# Substitutions in an antibody Fv against a bacterial multi-ubiquitin domain-containing protein

An isoleucine on a β-strand lies at the heart of this site, touched by a phenylalanine from each chain of the starting antibody Fv. The target is a bacterial multi-ubiquitin domain-containing protein, possibly just one domain of it. All structures and outcomes here are predictions, and none has been tested by experiment.

Target sequence: MAEQRPESKDGKFTYKVNGTQFDSKSEFLTAREILEMAAKASVIPGKPDEYYLQGDKRRYKDDDKIDLQEDNIFITIPNTPTPVASRNRV

Starting Fv: VH: EVQLVESGGGVVQPGRSLRLSCAASGFTLSSVDMHWVRQAPGRGLEWVAVIDYVLGEKHYVDSVKGRFTISRDNSKNTLYLQMNSLRAEDTAVYFCASGDALMSFILEYWGQGTLVTVSS VL: DIQMTQSPSSLSASVGDRVTITCRASQSISFILNWYQQKPGKAPNLLIFAADHLASGVPSRFSGSGSGTEFTLTISSLQPEDFAAYYCLQMLDNPRTFGQGTRLEIK

Folding the sequences together gives this model.
């Protein structure tokens, strides 16, 4: 089902968060809605408002509106950098 | 502190088997994707295998499919690479590497590697 | 499989120089491209993730750009500790694939 671009077959729009696929009936979602679905699916630990979404061309957070036909591959980035990640590189 | 420590490398003859271990500390190994990456002497990095944390799905570079098996033991917080039917071209330093629990699509933590030499 | 072609394969530069390393993917990898630095005898260290995000603790002279099939790592003012090997890595699809590497040496 998942491809490099969204498909609206059956009126569904697909997107990925951290490699996990999700479906939407709407071509538009907010960043909060996507992060809430990711948290519900255990794709992220913690609360949705601790992250922003990185898409191909921009960052999204809160009620930022996302056109799934323009951006449908996302990663979650913590609002606060993790100390463990920075320590491991030294 | 996050730490990954590989072990089990050594000198073996072609056709033989070897099992590498990667002991993880400072995080729960089953909460992140775990990878093996190798580097032949004087050469670049080559990704070898992953076991994903969500479903435990396994993926391999084509050159090792059918010969290598990635696995983990969550009770020991340890990742393994079973290497069968070893070939001279498998000679490399083998690193284990992990993503971060809070971010995907990165290899952030790395061990220091263990050397595997396949030689007659 | 997605092939990653890195250029140049080696580069000589002086302290203070601006250095650019390019990585090209055989098909779109969107923005799912990381850059690593590796010093002799050591494990790689993450520099850049998601094409243009600086990893925590990495000096601001490092920057990344690109999307789709073409990506660039830039060091704005080369320092002595930057002489190392550099690799790009695509993490969009399995198998994950590294570029061939760029060795950055002191002139």
């Amino acid at each position: 089902m998942a491809e490099q671009r969204p498909e609206s077959k059956d009126g569904k729009f697909t997107y990925k968060v951290n490699g996990t696929q999700f479906d939407s009936k709407s071509e538009f979602l907010t960043a909060r809605e996507i992060l809430e679905m990711a948290a519900k699916a255990s794709v992220i630990p913690g609360k949705p408002d601790e992250y922003y979404l990185q898409g191909d061309k921009r960052r999204y957070k809160d009620d930022d509106k996302i056109d799934l036909q323009e951006d449908n591959i996302f990663i979650t980035i913590p609002n606060t950098p993790t100390p463990v990640a920075s320590r491991n590189r030294v | 502190e996050v730490q990954l420590v590989e072990s089990g490398g050594g000198v073996v003859q072609p056709g033989r088997s070897l099992r590498l271990s990667c002991a993880a500390s400072g995080f729960t190994l089953s909460s992140v994707d775990m990878h093996w990456v190798r580097q032949a002497p004087g050469r670049g990095l080559e990704w070898v295998a992953v076991i994903d944390y969500v479903l435990g799905e396994k993926h391999y570079v084509d050159s090792v499919k059918g010969r290598f098996t990635i696995s983990r033991d969550n009770s020991k917080n340890t990742l393994y690479l079973q290497m069968n039917s070893l070939r001279a071209e498998d000679t490399a330093v083998y690193f284990c590497a992990s993503g971060d629990a809070l971010m995907s699509f990165i290899l952030e933590y790395w061990g220091q590697g263990t050397l595997v030499t396949v030689s007659s | 499989d997605i092939q990653m072609t890195q250029s140049p394969s080696s580069l000589s530069a002086s302290v203070g120089d601006r250095v650019t390393i390019t990585c090209r993917a055989s098909q779109s990898i969107s923005f799912i491209l990381n850059w690593y630095q590796q010093k002799p005898g050591k494990a790689p260290n993450l520099l850049i993730f998601a094409a243009d995000h600086l990893a925590s603790g990495v000096p601001s002279r490092f920057s990344g750009s690109g999307s789709g099939t073409e990506f660039t790592l830039t060091i704005s003012s080369l320092q002595p500790e930057d002489f190392a090997a550099y690799y790009c890595l695509q993490m969009l699809d399995n198998p994950r694939t590294f570029g061939q590497g760029t060795r950055l040496e002191i002139k």

Numbering runs sequentially along each chain. Binder residues carry the prefix VH or VL, and the central isoleucine is target Ile75. Each trial modifies the running best, initially the starting Fv, and is compared with it.

## Trial 1: VH Leu102Trp / VL Phe31Asn

VH Leu102, in CDR-H3, rests on target Pro45 and Pro78. VL Phe31, in CDR-L1, covers target Gln54 to Asp56 and Ile73 to Ile75. With both replaced, the design ranks lower and has no reliably modelled position on the target. Added bulk at the prolines or the loss of a broad aromatic contact could be responsible.

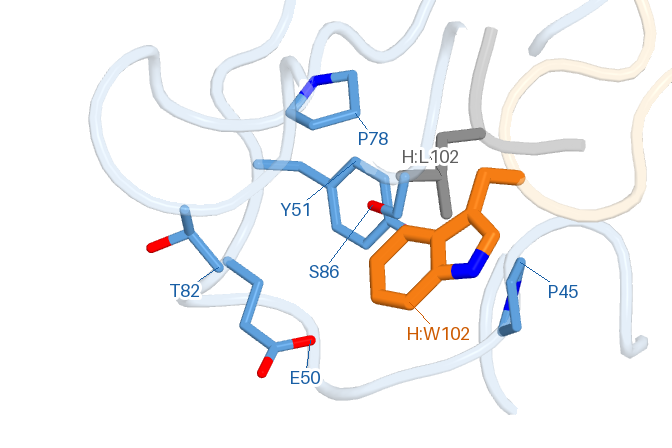
VH Leu102Trp near target Pro45, Tyr51 and Pro78, with the old side chain gray, the new one orange and target residues blue. Here and below, any dashes link polar atoms that lie close in one sampled model; the text goes by what most predictions agree on, which may be fewer bonds.

## Trial 2: VL Ile32Leu

VL Ile32, in CDR-L1, lies against target Ile73. The leucine variant scores far above the start and becomes the running best. Leucine keeps that contact while the Fv shifts and VH Tyr109 leaves target Val84. Moving the side-chain branch away from the backbone may let the loop sit more comfortably, though the contacts alone do not explain so large a gain.

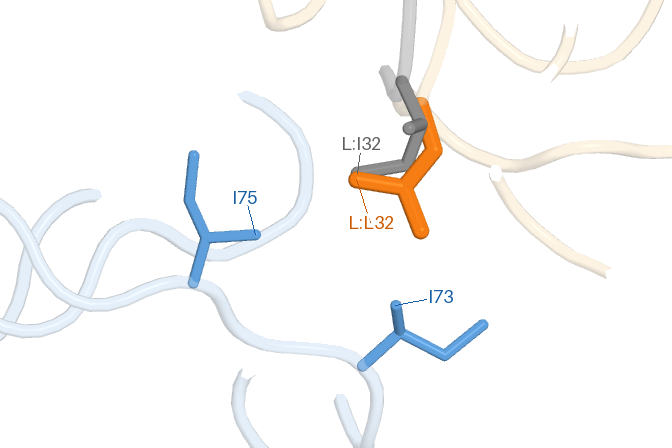
VL Ile32Leu beside target Ile73 and Ile75.

## Trial 3: VL Phe49Asn

VL Phe49 is a framework residue that touches target Ile77 in the starting Fv but has no consistent target contact in the running best. Computed binding goes down sharply with asparagine, and the docking becomes uncertain. The ring may support the neighboring loops in a way a small polar group cannot.

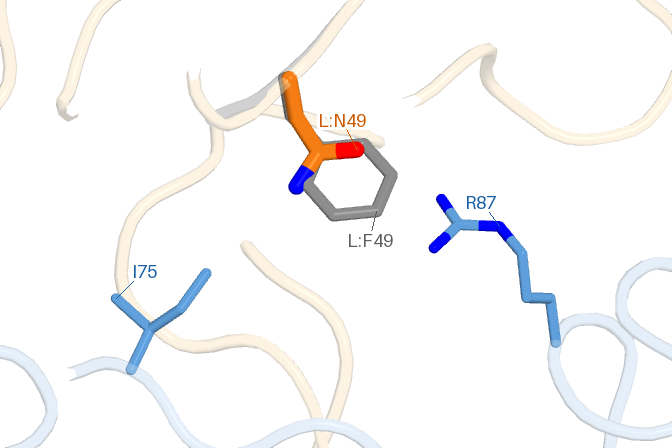
VL Phe49Asn laid onto the earlier design's pose, with target Ile75 and Arg87.

## Trial 4: VL Phe49Leu

The same phenylalanine, still without a regular target partner, becomes leucine. This variant ranks far lower, again without a dependable binding mode. Hydrophobic character alone seems insufficient, which points to the ring's size or flat shape.

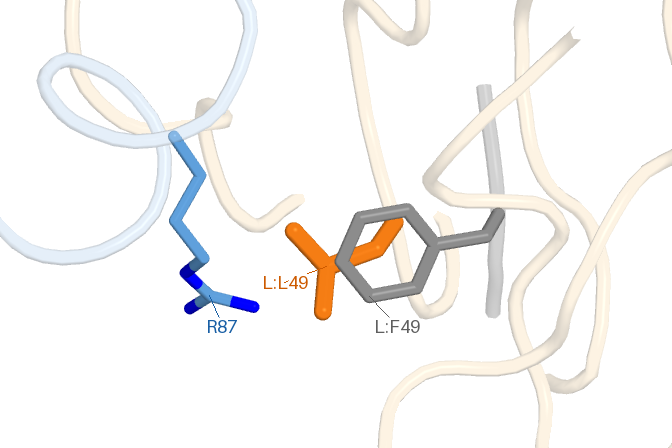
VL Phe49Leu with target Arg87.

## Trial 5: VH Phe105Tyr

VH Phe105, in CDR-H3, sits against target Asn18 and Ile75. Tyrosine scores above the running best and is carried forward. It retains both contacts and adds a hydrogen bond to the backbone of target Thr76. The likely benefit is a hydroxyl that satisfies an exposed backbone group at no cost to ring packing.

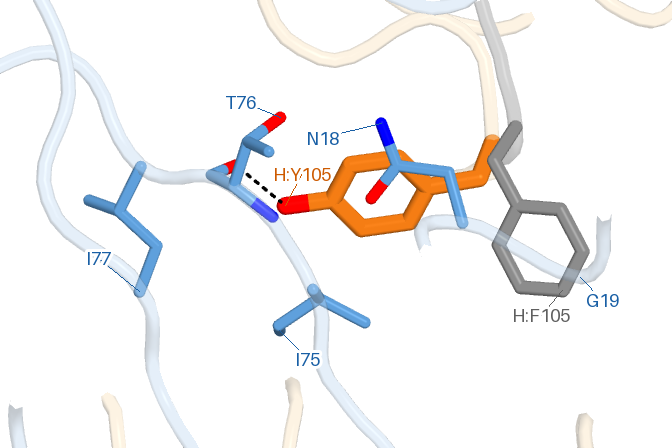
VH Phe105Tyr among target Asn18, Ile75 and Thr76.

## Trial 6: VL Ser30Trp / VL Asp93Asn

VL Ser30, in CDR-L1, grazes target Asp56 and Ile73, while VL Asp93, in CDR-L3, just reaches target Lys16. The pair scores far below the running best and yields no trustworthy complex. Tryptophan may crowd the edge of the site, or asparagine may forfeit a weak attraction to the lysine. The two effects cannot be separated.

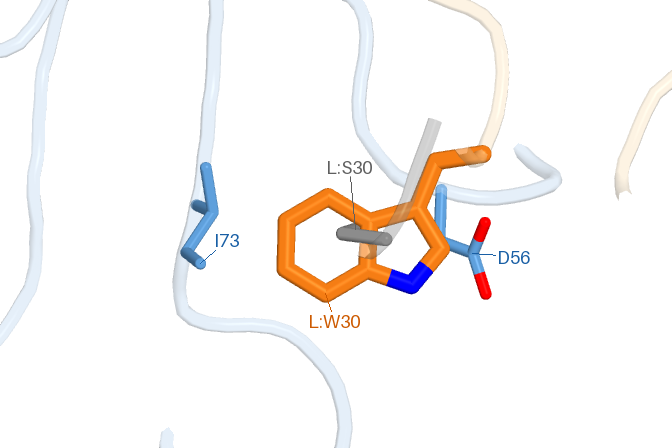
VL Ser30Trp near target Asp56 and Ile73.

## Trial 7: VL Phe31Trp / VL Phe49Asp

VL Phe31 spans target Gln54 to Asp56 and Ile73 to Ile75, and VL Phe49 now also touches Ile75. Computed binding goes down steeply when both change, and the Fv's placement is unresolved. The other losses of the VL Phe49 ring make aspartate a plausible cause, leaving the tryptophan's own effect unknown.

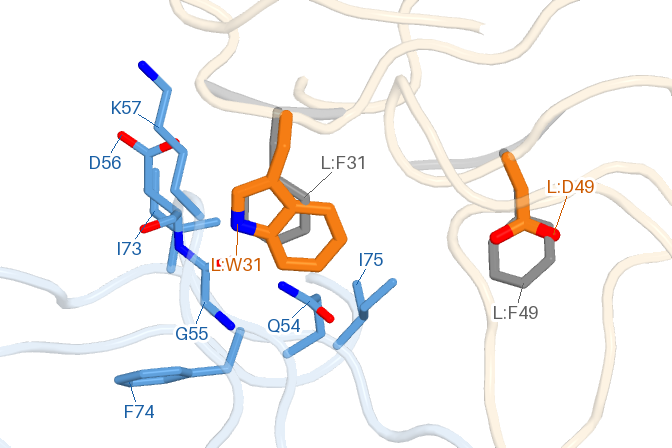
VL Phe31Trp / VL Phe49Asp laid onto the earlier design's pose, with target Gln54 to Lys57 and Ile73 to Ile75.

## Trial 8: VL Ser30Asp

VL Ser30 makes only glancing contact with target Asp56 and Ile73. With aspartate, the design ranks much lower. The new carboxylate lies against that of Asp56, the Fv moves, and both VL Phe31 and VL Leu32 lose Ile73, although VL His53 gains a hydrogen bond to target Tyr52. Repulsion between like charges probably pushes CDR-L1 off its hydrophobic footing.

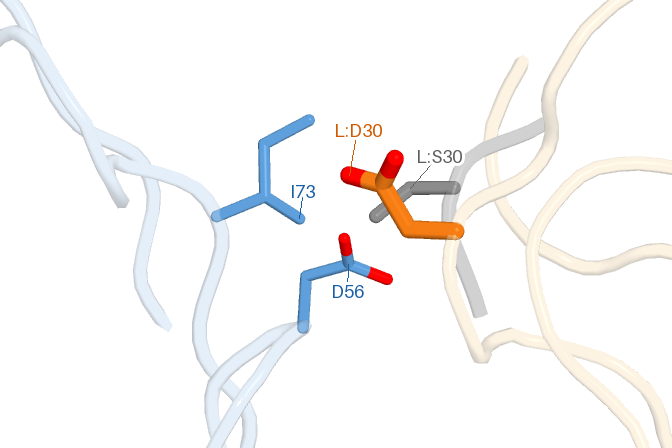
VL Ser30Asp next to target Asp56 and Ile73.

## Trial 9: VH Leu102His

In the running best, VH Leu102 leans on target Pro78. Histidine scores below it, despite keeping Pro78 and adding both packing and a hydrogen bond with target Tyr51. The new bond may not repay the cost of taking a polar ring out of water and setting it against proline.

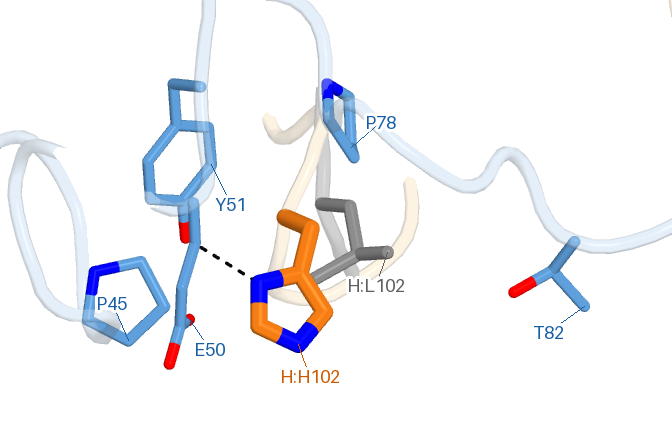
VH Leu102His near target Tyr51 and Pro78.

## Trial 10: VH Tyr109Ala

VH Tyr109, at the end of CDR-H3, brushes target Arg87. Computed binding goes down with alanine, which makes no lasting target contact. The Fv repositions, bringing VH Phe27 onto target Asn88 and VH Leu102 onto target Pro45 and Arg87. Since the tyrosine touches so little, its ring may matter mainly for bracing the loop.

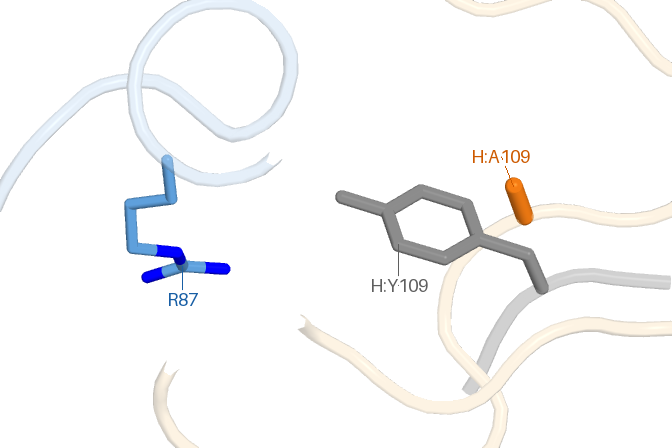
VH Tyr109Ala with target Arg87.

## Trial 11: VH Tyr105Ile

VH Tyr105 contacts target Asn18 and Ile75 and hydrogen-bonds to the Thr76 backbone. The isoleucine variant ranks far lower and cannot be placed with confidence. A branched aliphatic side chain offers neither a flat face nor a hydroxyl, and both probably count here.

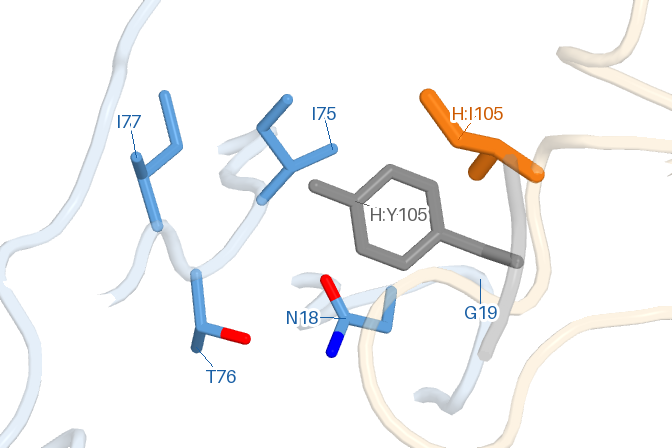
VH Tyr105Ile among target Asn18, Ile75 and Thr76.

## Trial 12: VL Leu92Asn

VL Leu92, in CDR-L3, only skims target Ile73. Asparagine scores about level with the running best, and leucine stays. The Fv shifts, but the contact remains marginal, suggesting that this position contributes little with either side chain.

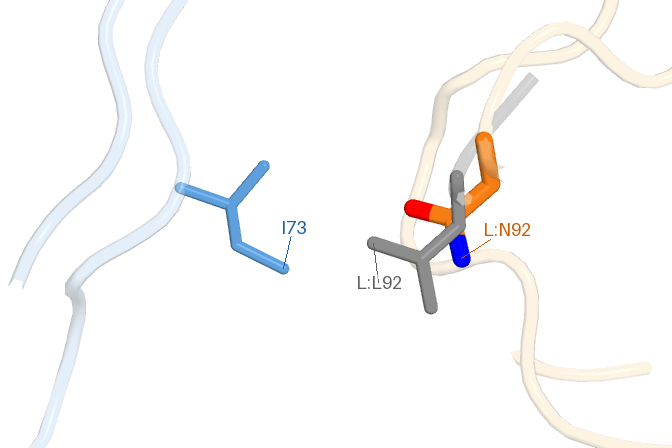
VL Leu92Asn near target Ile73.

## Trial 13: VH Tyr105Gly

Glycine removes the side chain with which VH Tyr105 engages target Asn18, Ile75 and Thr76. Computed binding goes down by a wide margin, and the position loses its hold on the target. In the shifted complex, VH Asp100 meets target Val84, while VH Thr28 and VH Ala101 make backbone hydrogen bonds with target Asn88 and Asn18, respectively. These scattered contacts apparently cannot replace a central ring.

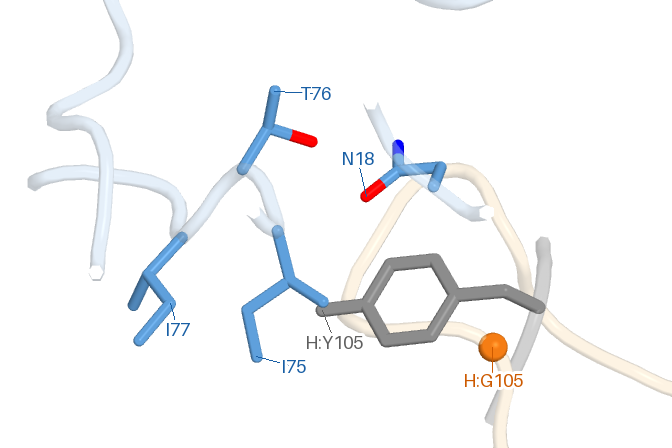
VH Tyr105Gly with target Asn18, Ile75 and Thr76.

## Trial 14: VL Phe31Leu

VL Phe31 lies across target Gln54 to Asp56 and Ile73 to Ile75. Changed alone to leucine, it gives a design that scores far below the running best, with no well-defined docking. Leucine is probably too small and too branched to bridge both stretches of the target.

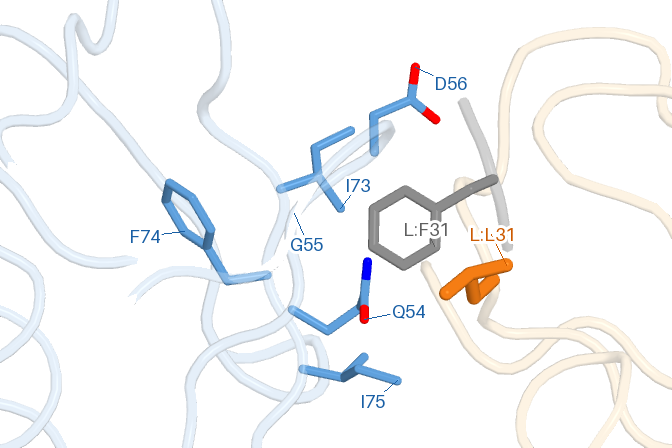
VL Phe31Leu facing target Gln54 to Asp56 and Ile73 to Ile75.

## Trial 15: VH Ala101Pro / VH Glu108Ala

Within CDR-H3, VH Ala101 lightly touches target Pro45, and VH Glu108 forms a salt bridge with target Arg87. The double substitution ranks higher and becomes the running best. Proline still only grazes Pro45, but the Fv shifts so that VH Ala108 and VH Met103 meet target Val84, while VH Val54 leaves target Val43. Proline may stiffen the loop, and nonpolar packing may be worth more than the salt bridge, but neither substitution can be credited alone.

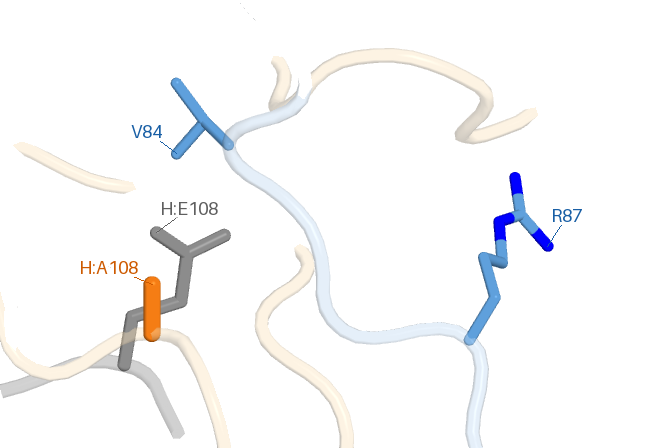
VH Glu108Ala near target Val84 and Arg87.

## Trial 16: VH Leu102Arg

VH Leu102 now nestles against target Pro78 and Thr82. With arginine, computed binding goes down. Pro78 remains in contact but Thr82 does not, and VH Met103 loses target Val84 as VH Val54 regains target Val43. Like the histidine result, this suggests that a compact nonpolar side chain suits the spot better than a polar one.

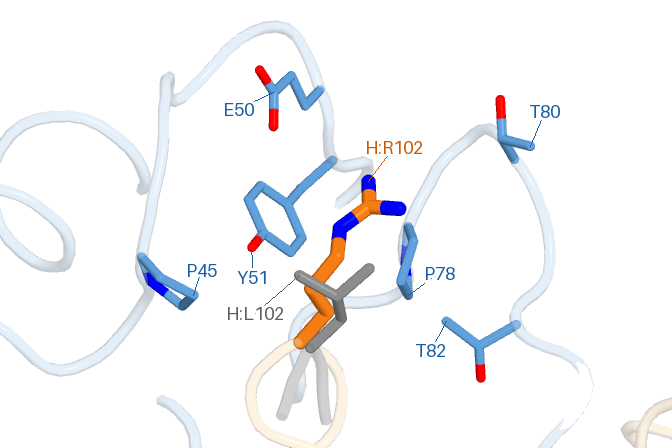
VH Leu102Arg near target Pro78 and Thr82.

## Trial 17: VH Tyr109Phe

VH Tyr109 now rests on target Val84. Phenylalanine ranks about the same, so tyrosine is kept. The ring holds Val84 and also reaches target Pro83. Taken with the alanine variant, this implies that the ring is useful and the hydroxyl dispensable.

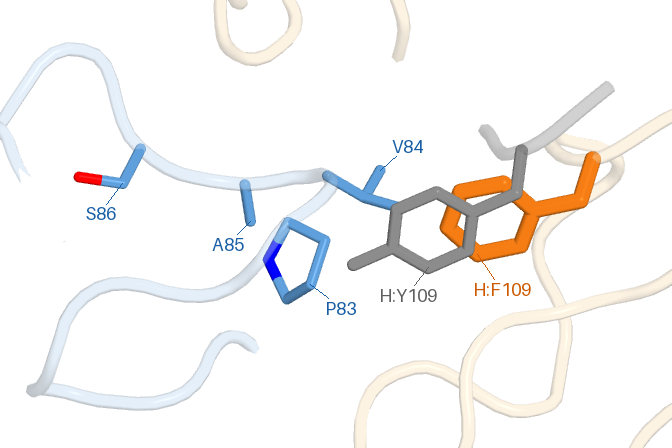
VH Tyr109Phe beside target Pro83 and Val84.

## The final design

The best design overall comes from trial 15 and carries VL Ile32Leu and VH Ala101Pro / Phe105Tyr / Glu108Ala. It scores far above the starting Fv, and its interface is predicted with confidence.

Final Fv: VH: EVQLVESGGGVVQPGRSLRLSCAASGFTLSSVDMHWVRQAPGRGLEWVAVIDYVLGEKHYVDSVKGRFTISRDNSKNTLYLQMNSLRAEDTAVYFCASGDPLMSYILAYWGQGTLVTVSS VL: DIQMTQSPSSLSASVGDRVTITCRASQSISFLLNWYQQKPGKAPNLLIFAADHLASGVPSRFSGSGSGTEFTLTISSLQPEDFAAYYCLQMLDNPRTFGQGTRLEIK

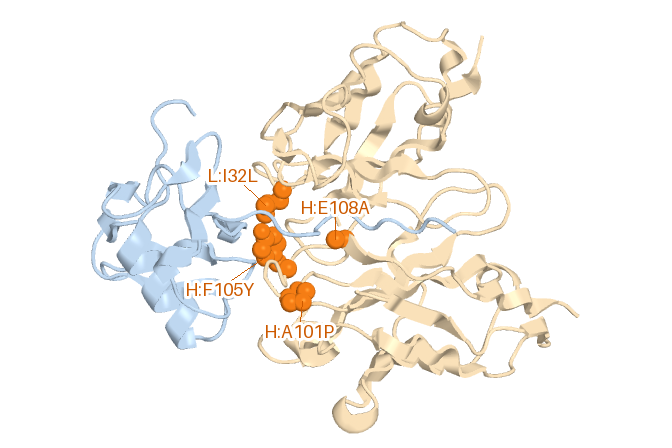
The whole final complex, with the target pale blue, the binder pale orange and the side chains that differ from the start as orange spheres.

## What this target wants from a binder

The predictions favor aromatic rings on the hydrophobic stretch around target Ile75. Phenylalanine at VL 31 bridges this stretch and target Gln54 to Asp56, while tyrosine at VH 105 adds a hydrogen bond to the target Thr76 backbone. Leucine is preferred to isoleucine at VL 32, against target Ile73, and VL 49 favors phenylalanine even when its direct contact is slight.

Toward target Pro78 and Val84, the models favor nonpolar packing from VH Leu102, VH Met103 and a ring at VH 109, along with the VH Pro101 / Ala108 pair. Hydrogen bonds from VH Tyr53, VH Trp110, VL His53 and VL Ser67 to target Val43, Asn88, Gln54 and Asp56, respectively, complete the modelled interface, though no trial substitutes those residues.

The predictions argue against replacing the key rings with smaller side chains, placing a negative charge at VL 30 beside target Asp56, or putting histidine or arginine at VH 102. They reward the added hydrogen bond at VH 105, where the side chain's packing character is preserved, but not those that come with a poorer fit to the hydrophobic surface.